Q: The target is a DUF493 domain-containing protein from Reichenbachiellaceae: MSWDEKAFVEKLEGTHDFPDNYTFKFIVKPEHQPKVEALLPGAEIKLKPSSGNKYVSITLNQKMNSSQEVVEVYKQANKIEGIIAL

The starting binder is a 125-residue nanobody: QVQLVESGGGLVQPGGSLRLSCAASGFTFSDYNMNWVRQPPGKGLEWVSDISHIMGKTTYADSVEGRFTIIRDNDKKMVYLQMTSLKTEDTAVYYCARGRDNDDVDDPLSYLDYEGQGTQVTVSS

A model of the two together, with the target as the first chain:
Amino acid sequence: MSWDEKAFVEKLEGTHDFPDNYTFKFIVKPEHQPKVEALLPGAEIKLKPSSGNKYVSITLNQKMNSSQEVVEVYKQANKIEGIIAL
Amino acid sequence: QVQLVESGGGLVQPGGSLRLSCAASGFTFSDYNMNWVRQPPGKGLEWVSDISHIMGKTTYADSVEGRFTIIRDNDKKMVYLQMTSLKTEDTAVYYCARGRDNDDVDDPLSYLDYEGQGTQVTVSS
């Protein structure tokens, strides 16, 4: 399943003037939380675990240097089992 | 206004195949994750599959992994569910659902918008 990376980059550049803050939101099972946090070690992190601890919502906010850097984070995130990007 | 219209359901024998379709309108389709959920007879809704608007990552419930494939076409604003190796336990009304930017993870189904009538899939010998 190919994704239109070019269209996504154009949208990013139309809505941001890099370097700029970018907000990532992911939902994972709690066992994968460390992998998500490792995507951006210096990011501001907000966590919202589910009441039954089956899932966790992770918000990462960080100044990103370019649209390509944002795309690279999503490429690495995509390797995490069961991850949902919001 | 958001519209999701499911089609392609029907009666099939175990081991059979079906392809479900969902036509979406009334929103910027390429900005949203899209999902399939289903309601088996006499049971509540259960999540089936997700396809991300970013990178096109697909995820599946354990019960359907390896048998079902979710596909999206942003140009046509369509979502599909290709089902193979169907089992009687796959019998359900299937709904297409738009993902929301809602990080309330207490009930994964609560962050989905499902507004269509659904399409009936019946797997019976």
């Amino acid at each position: 399943m190919s994704w239109d990376e070019k269209a996504f980059v154009e949208k990013l550049e139309g809505t941001h003037d890099f370097p700029d803050n970018y907000t990532f939101k992911f939902i994972v099972k709690p066992e994968h939380q460390p992998k998500v946090e490792a995507l951006l070690p210096g990011a501001e992190i907000k966590l919202k675990p589910s009441s039954g601890n089956k899932y966790v919502s992770i918000t990462l906010n960080q100044k990103m240097n370019s649209s390509q850097e944002v795309v690279e984070v999503y490429k690495q995130a995509n390797k995490i089992e069961g991850i949902i990007a919001l | 206004q958001v519209q999701l219209v499911e089609s392609g359901g029907g009666l099939v024998q175990p081991g059979g195949s079906l392809r479900l379709s969902c036509a979406a309108s009334g929103f910027t389709f390429s900005d949203y994750n899209m999902n399939w959920v289903r309601q088996p007879p006499g049971k509540g809704l259960e999540w089936v599959s997700d396809i991300s608007h970013i990178m096109g990552k697909t995820t599946y419930a354990d019960s359907v992994e390896g048998r079902f494939t979710i596909i999206r076409d942003n140009d046509k604003k369509m979502v599909y569910l290709q089902m193979t190796s169907l089992k009687t336990e796959d019998t359900a009304v299937y709904y297409c659902a738009r993902g929301r930017d809602n990080d309330d993870v207490d009930d994964p189904l609560s962050y989905l918008d499902y507004e269509g009538q659904g399409t009936q899939v019946t797997v019976s010998s």

What does the site look like?

A: It spans helical target residues such as Phe8, Tyr74 and Asn78, strand residues such as Lys25, Ile27 and Lys48, and loops that include Ile80 through Leu86. Numbering is sequential along each chain, with no antibody scheme. All structures and outcomes here are computed predictions, untested by experiment. Each step makes one replacement in the working design, the best binder so far.

Q: Would changing threonine 59 to methionine compromise the binder's hold?

A: Yes, a weaker hold is predicted. Neither the starting nanobody nor this variant can be placed reliably on the target, so contacts cannot explain it. Thr59 stays.

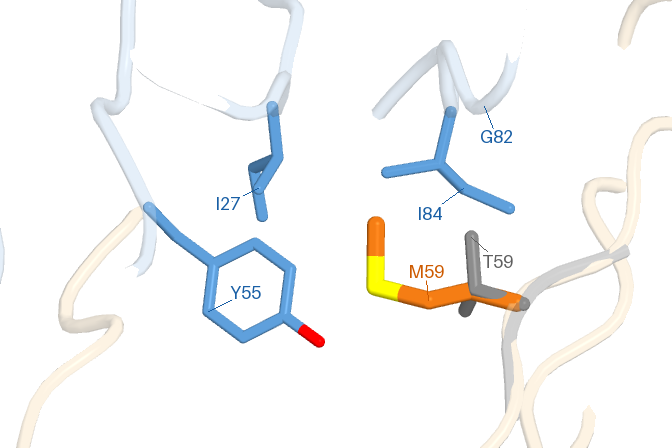
Threonine 59 (gray) to methionine (orange), with the old binder laid onto the new pose and target Ile27, Tyr55, Gly82 and Ile84 in blue. Only one of the repeated predictions is pictured each time, with dashes for its possible hydrogen bonds; the text follows the consensus of the predictions, so the two can differ.

Q: How does tyrosine 111 to asparagine fare against the working design?

A: About equally, by prediction. Tyr111 has no dependable placement to compare with, and Asn111 finds no consistent partner on the target. The replacement is not kept.

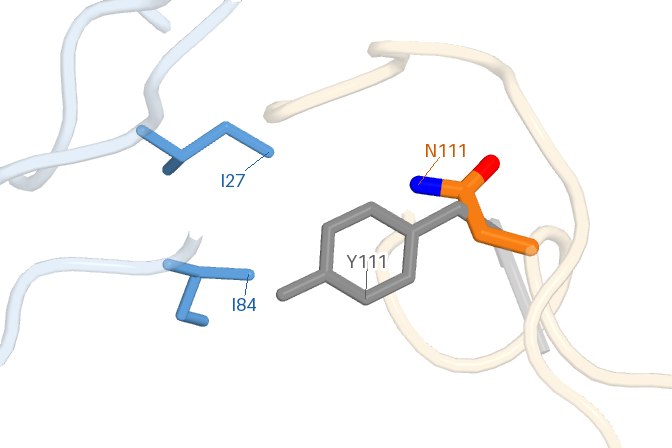
Tyrosine 111 to asparagine, with target Ile27 and Ile84.

Q: How does isoleucine 54 to methionine change binding?

A: It erodes predicted binding. A branched side chain becomes a flexible one, but the complex is too uncertain with either to show why that matters. Ile54 stays.

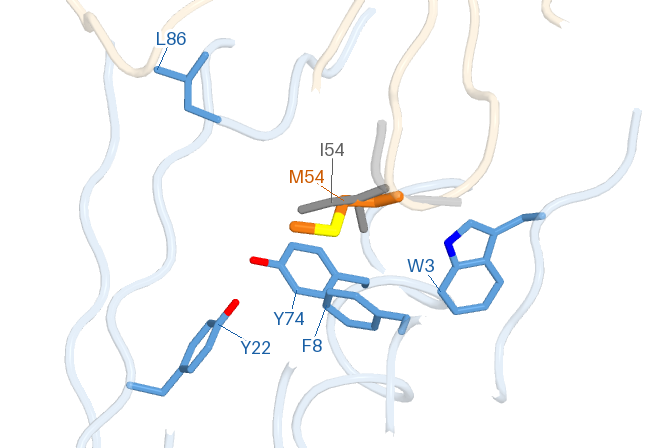
Isoleucine 54 to methionine, with target Trp3, Phe8 and Tyr74.

Q: After methionine 55 to phenylalanine, does the nanobody bind more or less avidly?

A: Less avidly, the predictions suggest. The binder's position is unresolved before and after, leaving no structural explanation. The starting sequence remains the working design.

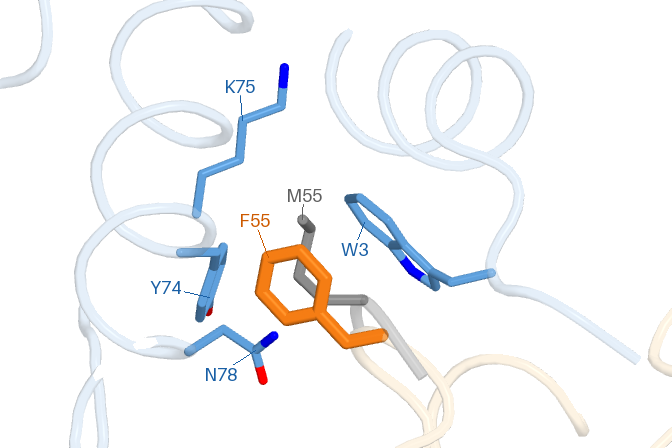
Methionine 55 to phenylalanine, with target Trp3, Lys75 and Asn78.

Q: Would aspartate 31 to leucine compromise the hold?

A: Unlikely; the hold is predicted to tighten greatly. With Asp31 the binder has no settled position, whereas Leu31 rests against Ala7, Phe8 and Lys11 on a target helix. A methyl group, an aromatic ring and the hydrocarbon stem of a lysine plausibly suit leucine better than a carboxylate, which is costly to strip of water. Leu31 enters the working design.

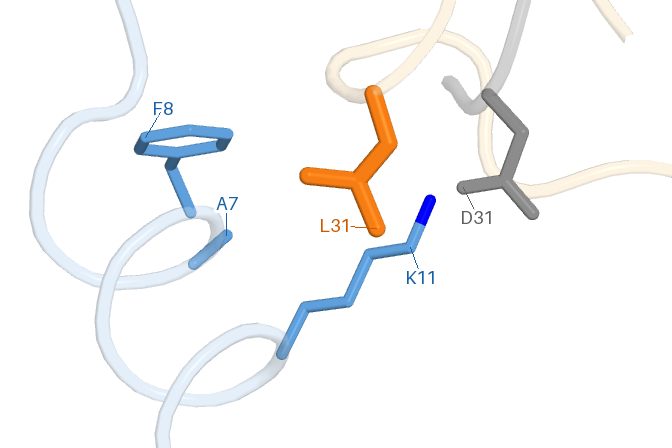
Aspartate 31 to leucine, with target Ala7, Phe8 and Lys11.

Q: How does asparagine 33 to aspartate compare with that design?

A: It fares far worse in the predictions. Asn33 hydrogen-bonds to the backbone of target Ala85, and with Asp33 the binder loses its defined placement. The shapes are similar, but aspartate adds a charge and cannot donate a hydrogen bond, so the amide probably matters. Asn33 stays.

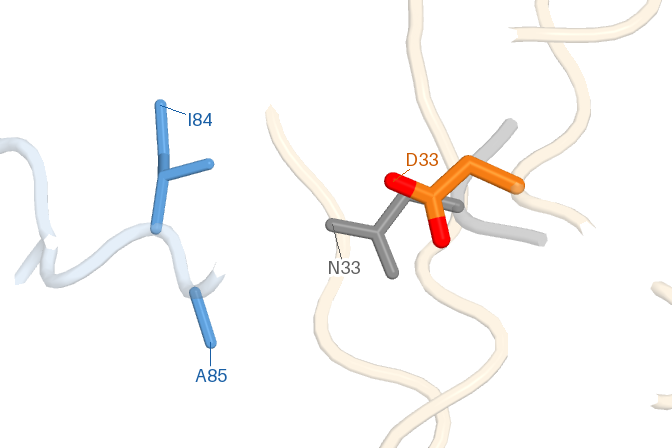
Asparagine 33 to aspartate, with target Ile84 and Ala85.

Q: What does tyrosine 111 to leucine do to binding?

A: It weakens modelled binding. Tyr111 lies against target Ile84 and Leu86, while Leu111 meets Ile27 instead. Binder Trp47 and Asp50 also lose target Ile84, and binder Asn102 loses its backbone hydrogen bond to target Lys25. Tyrosine may help seat this whole patch, and it is retained.

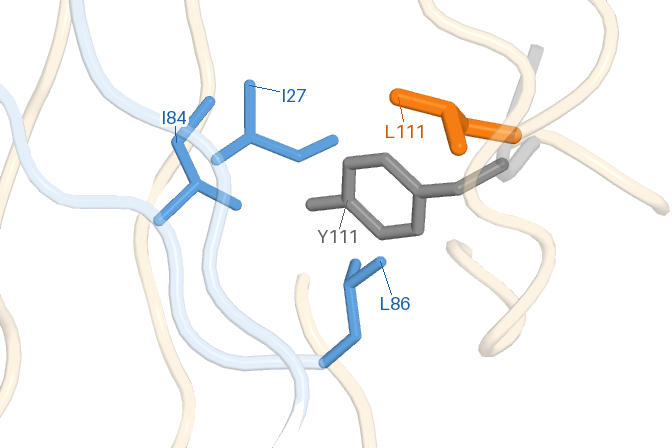
Tyrosine 111 to leucine, with target Ile27, Ile84 and Leu86.

Q: After lysine 57 to glutamine, is binding more or less avid?

A: Far less avid, by prediction. Lys57 leans on target Asn78 and hydrogen-bonds to the backbone of Asn78 and Ile80; with glutamine, no reliable complex emerges. Lysine's long, positive side chain likely suits backbone carbonyls near the helix end in a way a shorter, neutral one cannot. Lys57 stays.

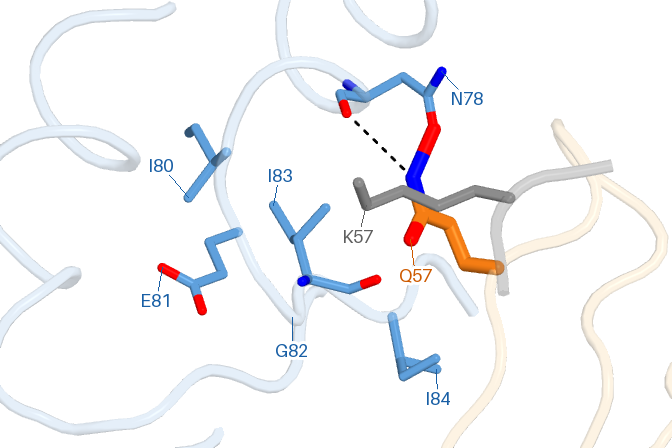
Lysine 57 to glutamine, with target Asn78 and Ile80 through Ile84.

Q: With Leu31 present, would threonine 59 to methionine compromise the hold?

A: Yes, it is expected to loosen. Thr59 touches target Gly82 and Ile84, whereas Met59 reaches Ile27, Tyr55 and Ile84, and the binder shifts. Its Asp62 trades a salt bridge with target Lys29 for one with Lys54. Binder Ile54 and Val105 gain target Ala85 and Ser50 respectively, but binder Trp47 and Asp50 lose Ile84. The longer side chain seems to force a poorer fit, so Thr59 remains.

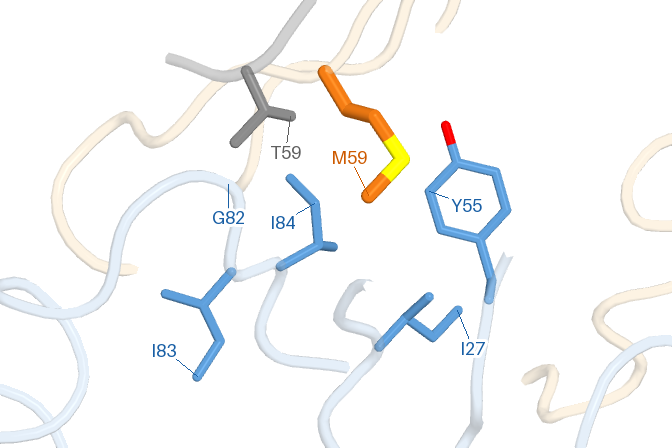
Threonine 59 to methionine, with target Ile27, Tyr55 and Gly82 through Ile84.

Q: How does aspartate 106 to isoleucine fare against the working design?

A: Far better, as computed. Both side chains sit against target Lys48 and Ser50, and the contact changes lie nearby. Binder Asp103 gains a salt bridge with target Lys25 and takes over from binder Asp104 in making a backbone hydrogen bond to Lys48. Swapping a charge for a branched nonpolar group may let this acidic loop settle more favorably. Ile106 is carried forward with Leu31.

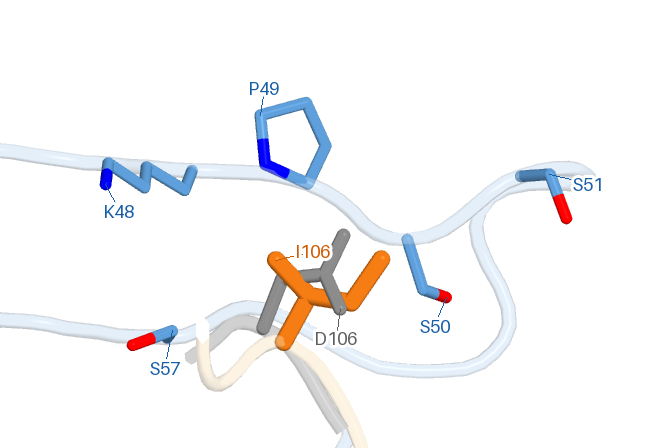
Aspartate 106 to isoleucine, with target Lys48, Pro49 and Ser50.

Q: How does serine 30 to glutamate change binding?

A: It sharply erodes predicted binding. Ser30 touches and hydrogen-bonds to target Asp4, while Glu30 makes no lasting contact, perhaps because the two acids repel. Binder Leu31 also comes away from target Ala7 and Phe8, and binder Ile54 loses its backbone hydrogen bond to target Asn78. Ser30 stays.

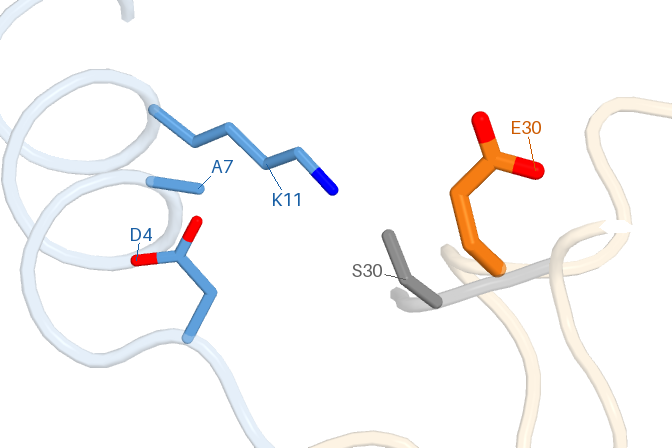
Serine 30 to glutamate, with target Asp4, Ala7 and Lys11.

Q: After isoleucine 54 to tyrosine, does the nanobody bind more or less avidly?

A: Much less avidly, the modelling suggests. Both residues nestle against target Trp3, Phe8 and Tyr74, but Tyr54 lacks the backbone hydrogen bond to target Asn78. The bulky ring may displace the backbone, and a new contact between binder His53 and target Phe8 does not compensate. Ile54 is kept.

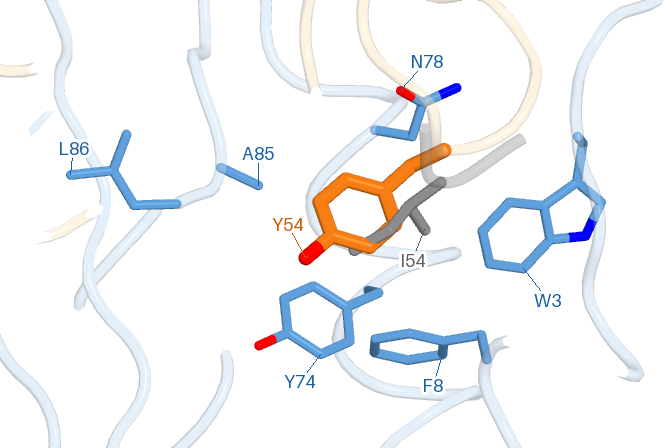
Isoleucine 54 to tyrosine, with target Trp3, Phe8, Tyr74 and Asn78.

Q: Would asparagine 33 to methionine compromise the hold?

A: Yes, severely, by prediction. Methionine cannot reproduce the hydrogen bond to the backbone of target Ala85, and the binder's placement becomes uncertain. Together with the aspartate step, this suggests a need for a compact, neutral hydrogen-bond donor. Asn33 remains.

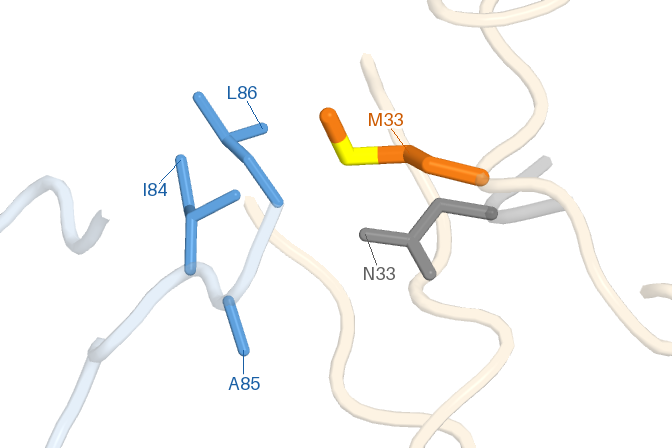
Asparagine 33 to methionine, with target Ile84, Ala85 and Leu86.

Q: How does aspartate 103 to asparagine compare with the working design?

A: It is predicted to fare worse. The backbone hydrogen bond to target Lys48 survives, but the salt bridge with target Lys25 becomes an ordinary hydrogen bond. Since the shape hardly changes, the missing charge is the likely cause. Asp103 stays.

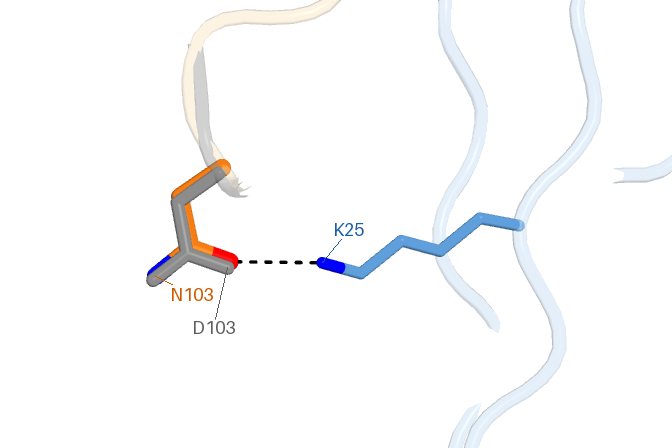
Aspartate 103 to asparagine, with target Lys25.

Q: What does histidine 53 to phenylalanine do to binding?

A: It boosts predicted binding. His53 only grazes target Ser2, Trp3, Asp4 and Phe8, whereas Phe53 settles against Phe8, probably because a nonpolar ring better suits that aromatic surface. Binder Met55 also gains contact with target Asn78. The improvement comes even though binder Ser30, Ile54 and Arg72 lose their packing with target Asp4, Phe8 and Ser2, respectively. Phe53 joins the working design.

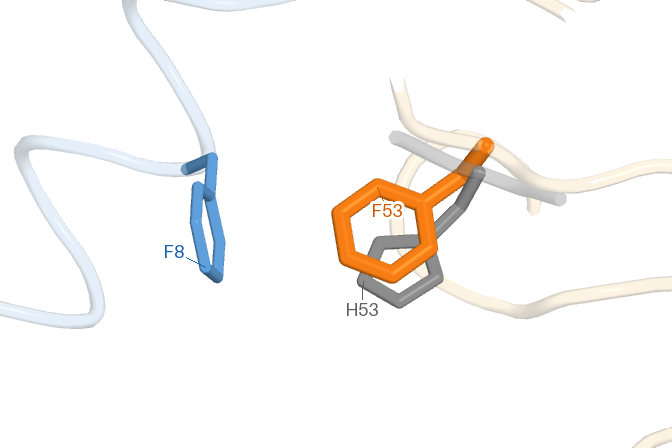
Histidine 53 to phenylalanine, with target Phe8.

Q: After threonine 59 to arginine, is binding more or less avid?

A: Far less avid, as modelled. Thr59 sits on target Gly82, while Arg59 meets Ile84. Binder Ser30 regains target Asp4, but binder Trp47 loses Ile84. Also gone are binder Ile54's backbone hydrogen bond to target Asn78 and binder Asp62's salt bridge with target Lys29. As with methionine, a long side chain appears to disturb its neighbors. Thr59 stays.

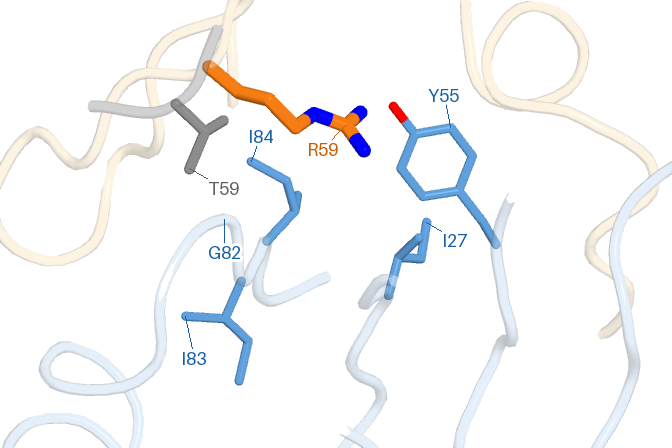
Threonine 59 to arginine, with target Ile27, Tyr55, Gly82 and Ile84.

Q: Would tyrosine 111 to phenylalanine compromise the hold?

A: Yes, a much weaker hold is predicted. The ring keeps target Leu86 but exchanges Ile84 for Ile27. Binder Val105 loses its contacts with target Ile27 and Leu86 and its backbone hydrogen bond to Ser57. Leucine at 111 also moves to Ile27, so tyrosine's hydroxyl may help position the ring, though no hydrogen bond to the target accounts for this. Tyr111 is retained.

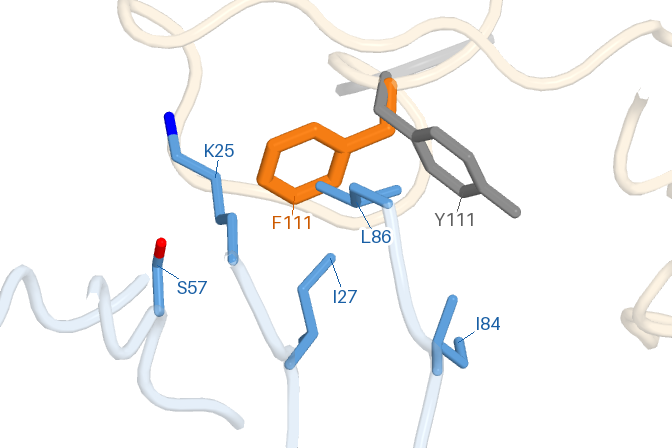
Tyrosine 111 to phenylalanine, with target Ile27, Ser57, Ile84 and Leu86.

Q: How does valine 105 to phenylalanine fare against the working design?

A: Worse, by prediction. Phe105 keeps target Ile27 and lies against Ser50, Val56 and Ser57, but gives up Leu86 and the backbone hydrogen bond to Ser57. Binder Ile106, Asp107 and Pro108 lose target Ser50, Tyr55 and Ile27, respectively. The larger ring probably pries the loop away, and Val105 stays.

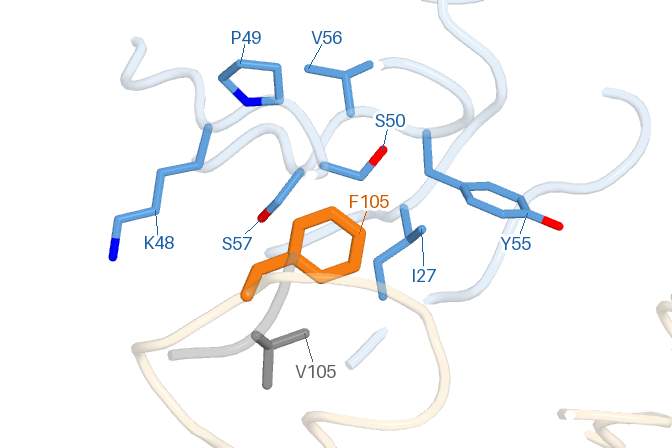
Valine 105 to phenylalanine, with target Ile27, Ser50, Val56 and Ser57.

Q: Which design is best overall?

A: The one combining aspartate 31 to leucine, aspartate 106 to isoleucine and histidine 53 to phenylalanine. It is predicted to bind far better than the start, with a confidently modelled interface. Its sequence is: QVQLVESGGGLVQPGGSLRLSCAASGFTFSLYNMNWVRQPPGKGLEWVSDISFIMGKTTYADSVEGRFTIIRDNDKKMVYLQMTSLKTEDTAVYYCARGRDNDDVIDPLSYLDYEGQGTQVTVSS

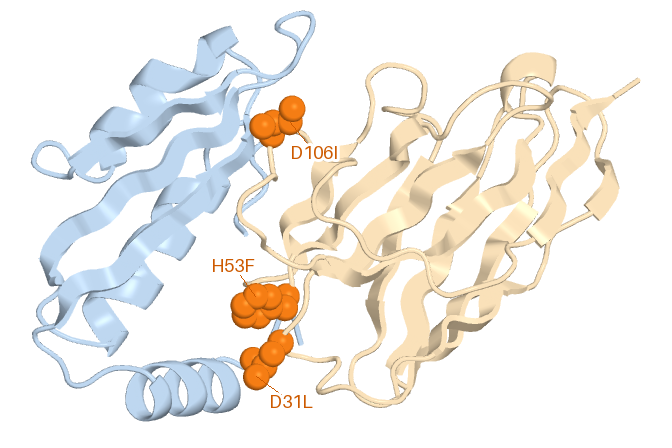
The whole final complex, with the target pale blue, the binder pale orange and the replaced side chains Leu31, Phe53 and Ile106 as orange spheres.

Q: What does this target want from a binder?

A: The predictions favor nonpolar side chains around the target's aromatic cluster: binder Leu31 and Phe53 against target Phe8, and binder Ile54 and Met55 against target Trp3. Toward the target's C-terminus, they favor binder Asn33 and Lys57 for hydrogen bonds to the backbone, a small Thr59 beside target Gly82, and Tyr111 across target Ile84 and Leu86.

Along the target's strands, they favor branched nonpolar residues at binder positions 105 and 106, and negative charge near target Lys25. Binder Asp101 makes that salt bridge in the final model, while binder Asn102, Asp103 and Val105 contribute backbone hydrogen bonds.

On the binder, the predictions argue against acids at 30, 31, 33 and 106, neutral amides at 57 and 103, methionine at 33 and long side chains at 59. They also disfavor aromatic rings at 54 and 105, where the added bulk comes with a lost backbone hydrogen bond, and leucine or even phenylalanine in place of Tyr111.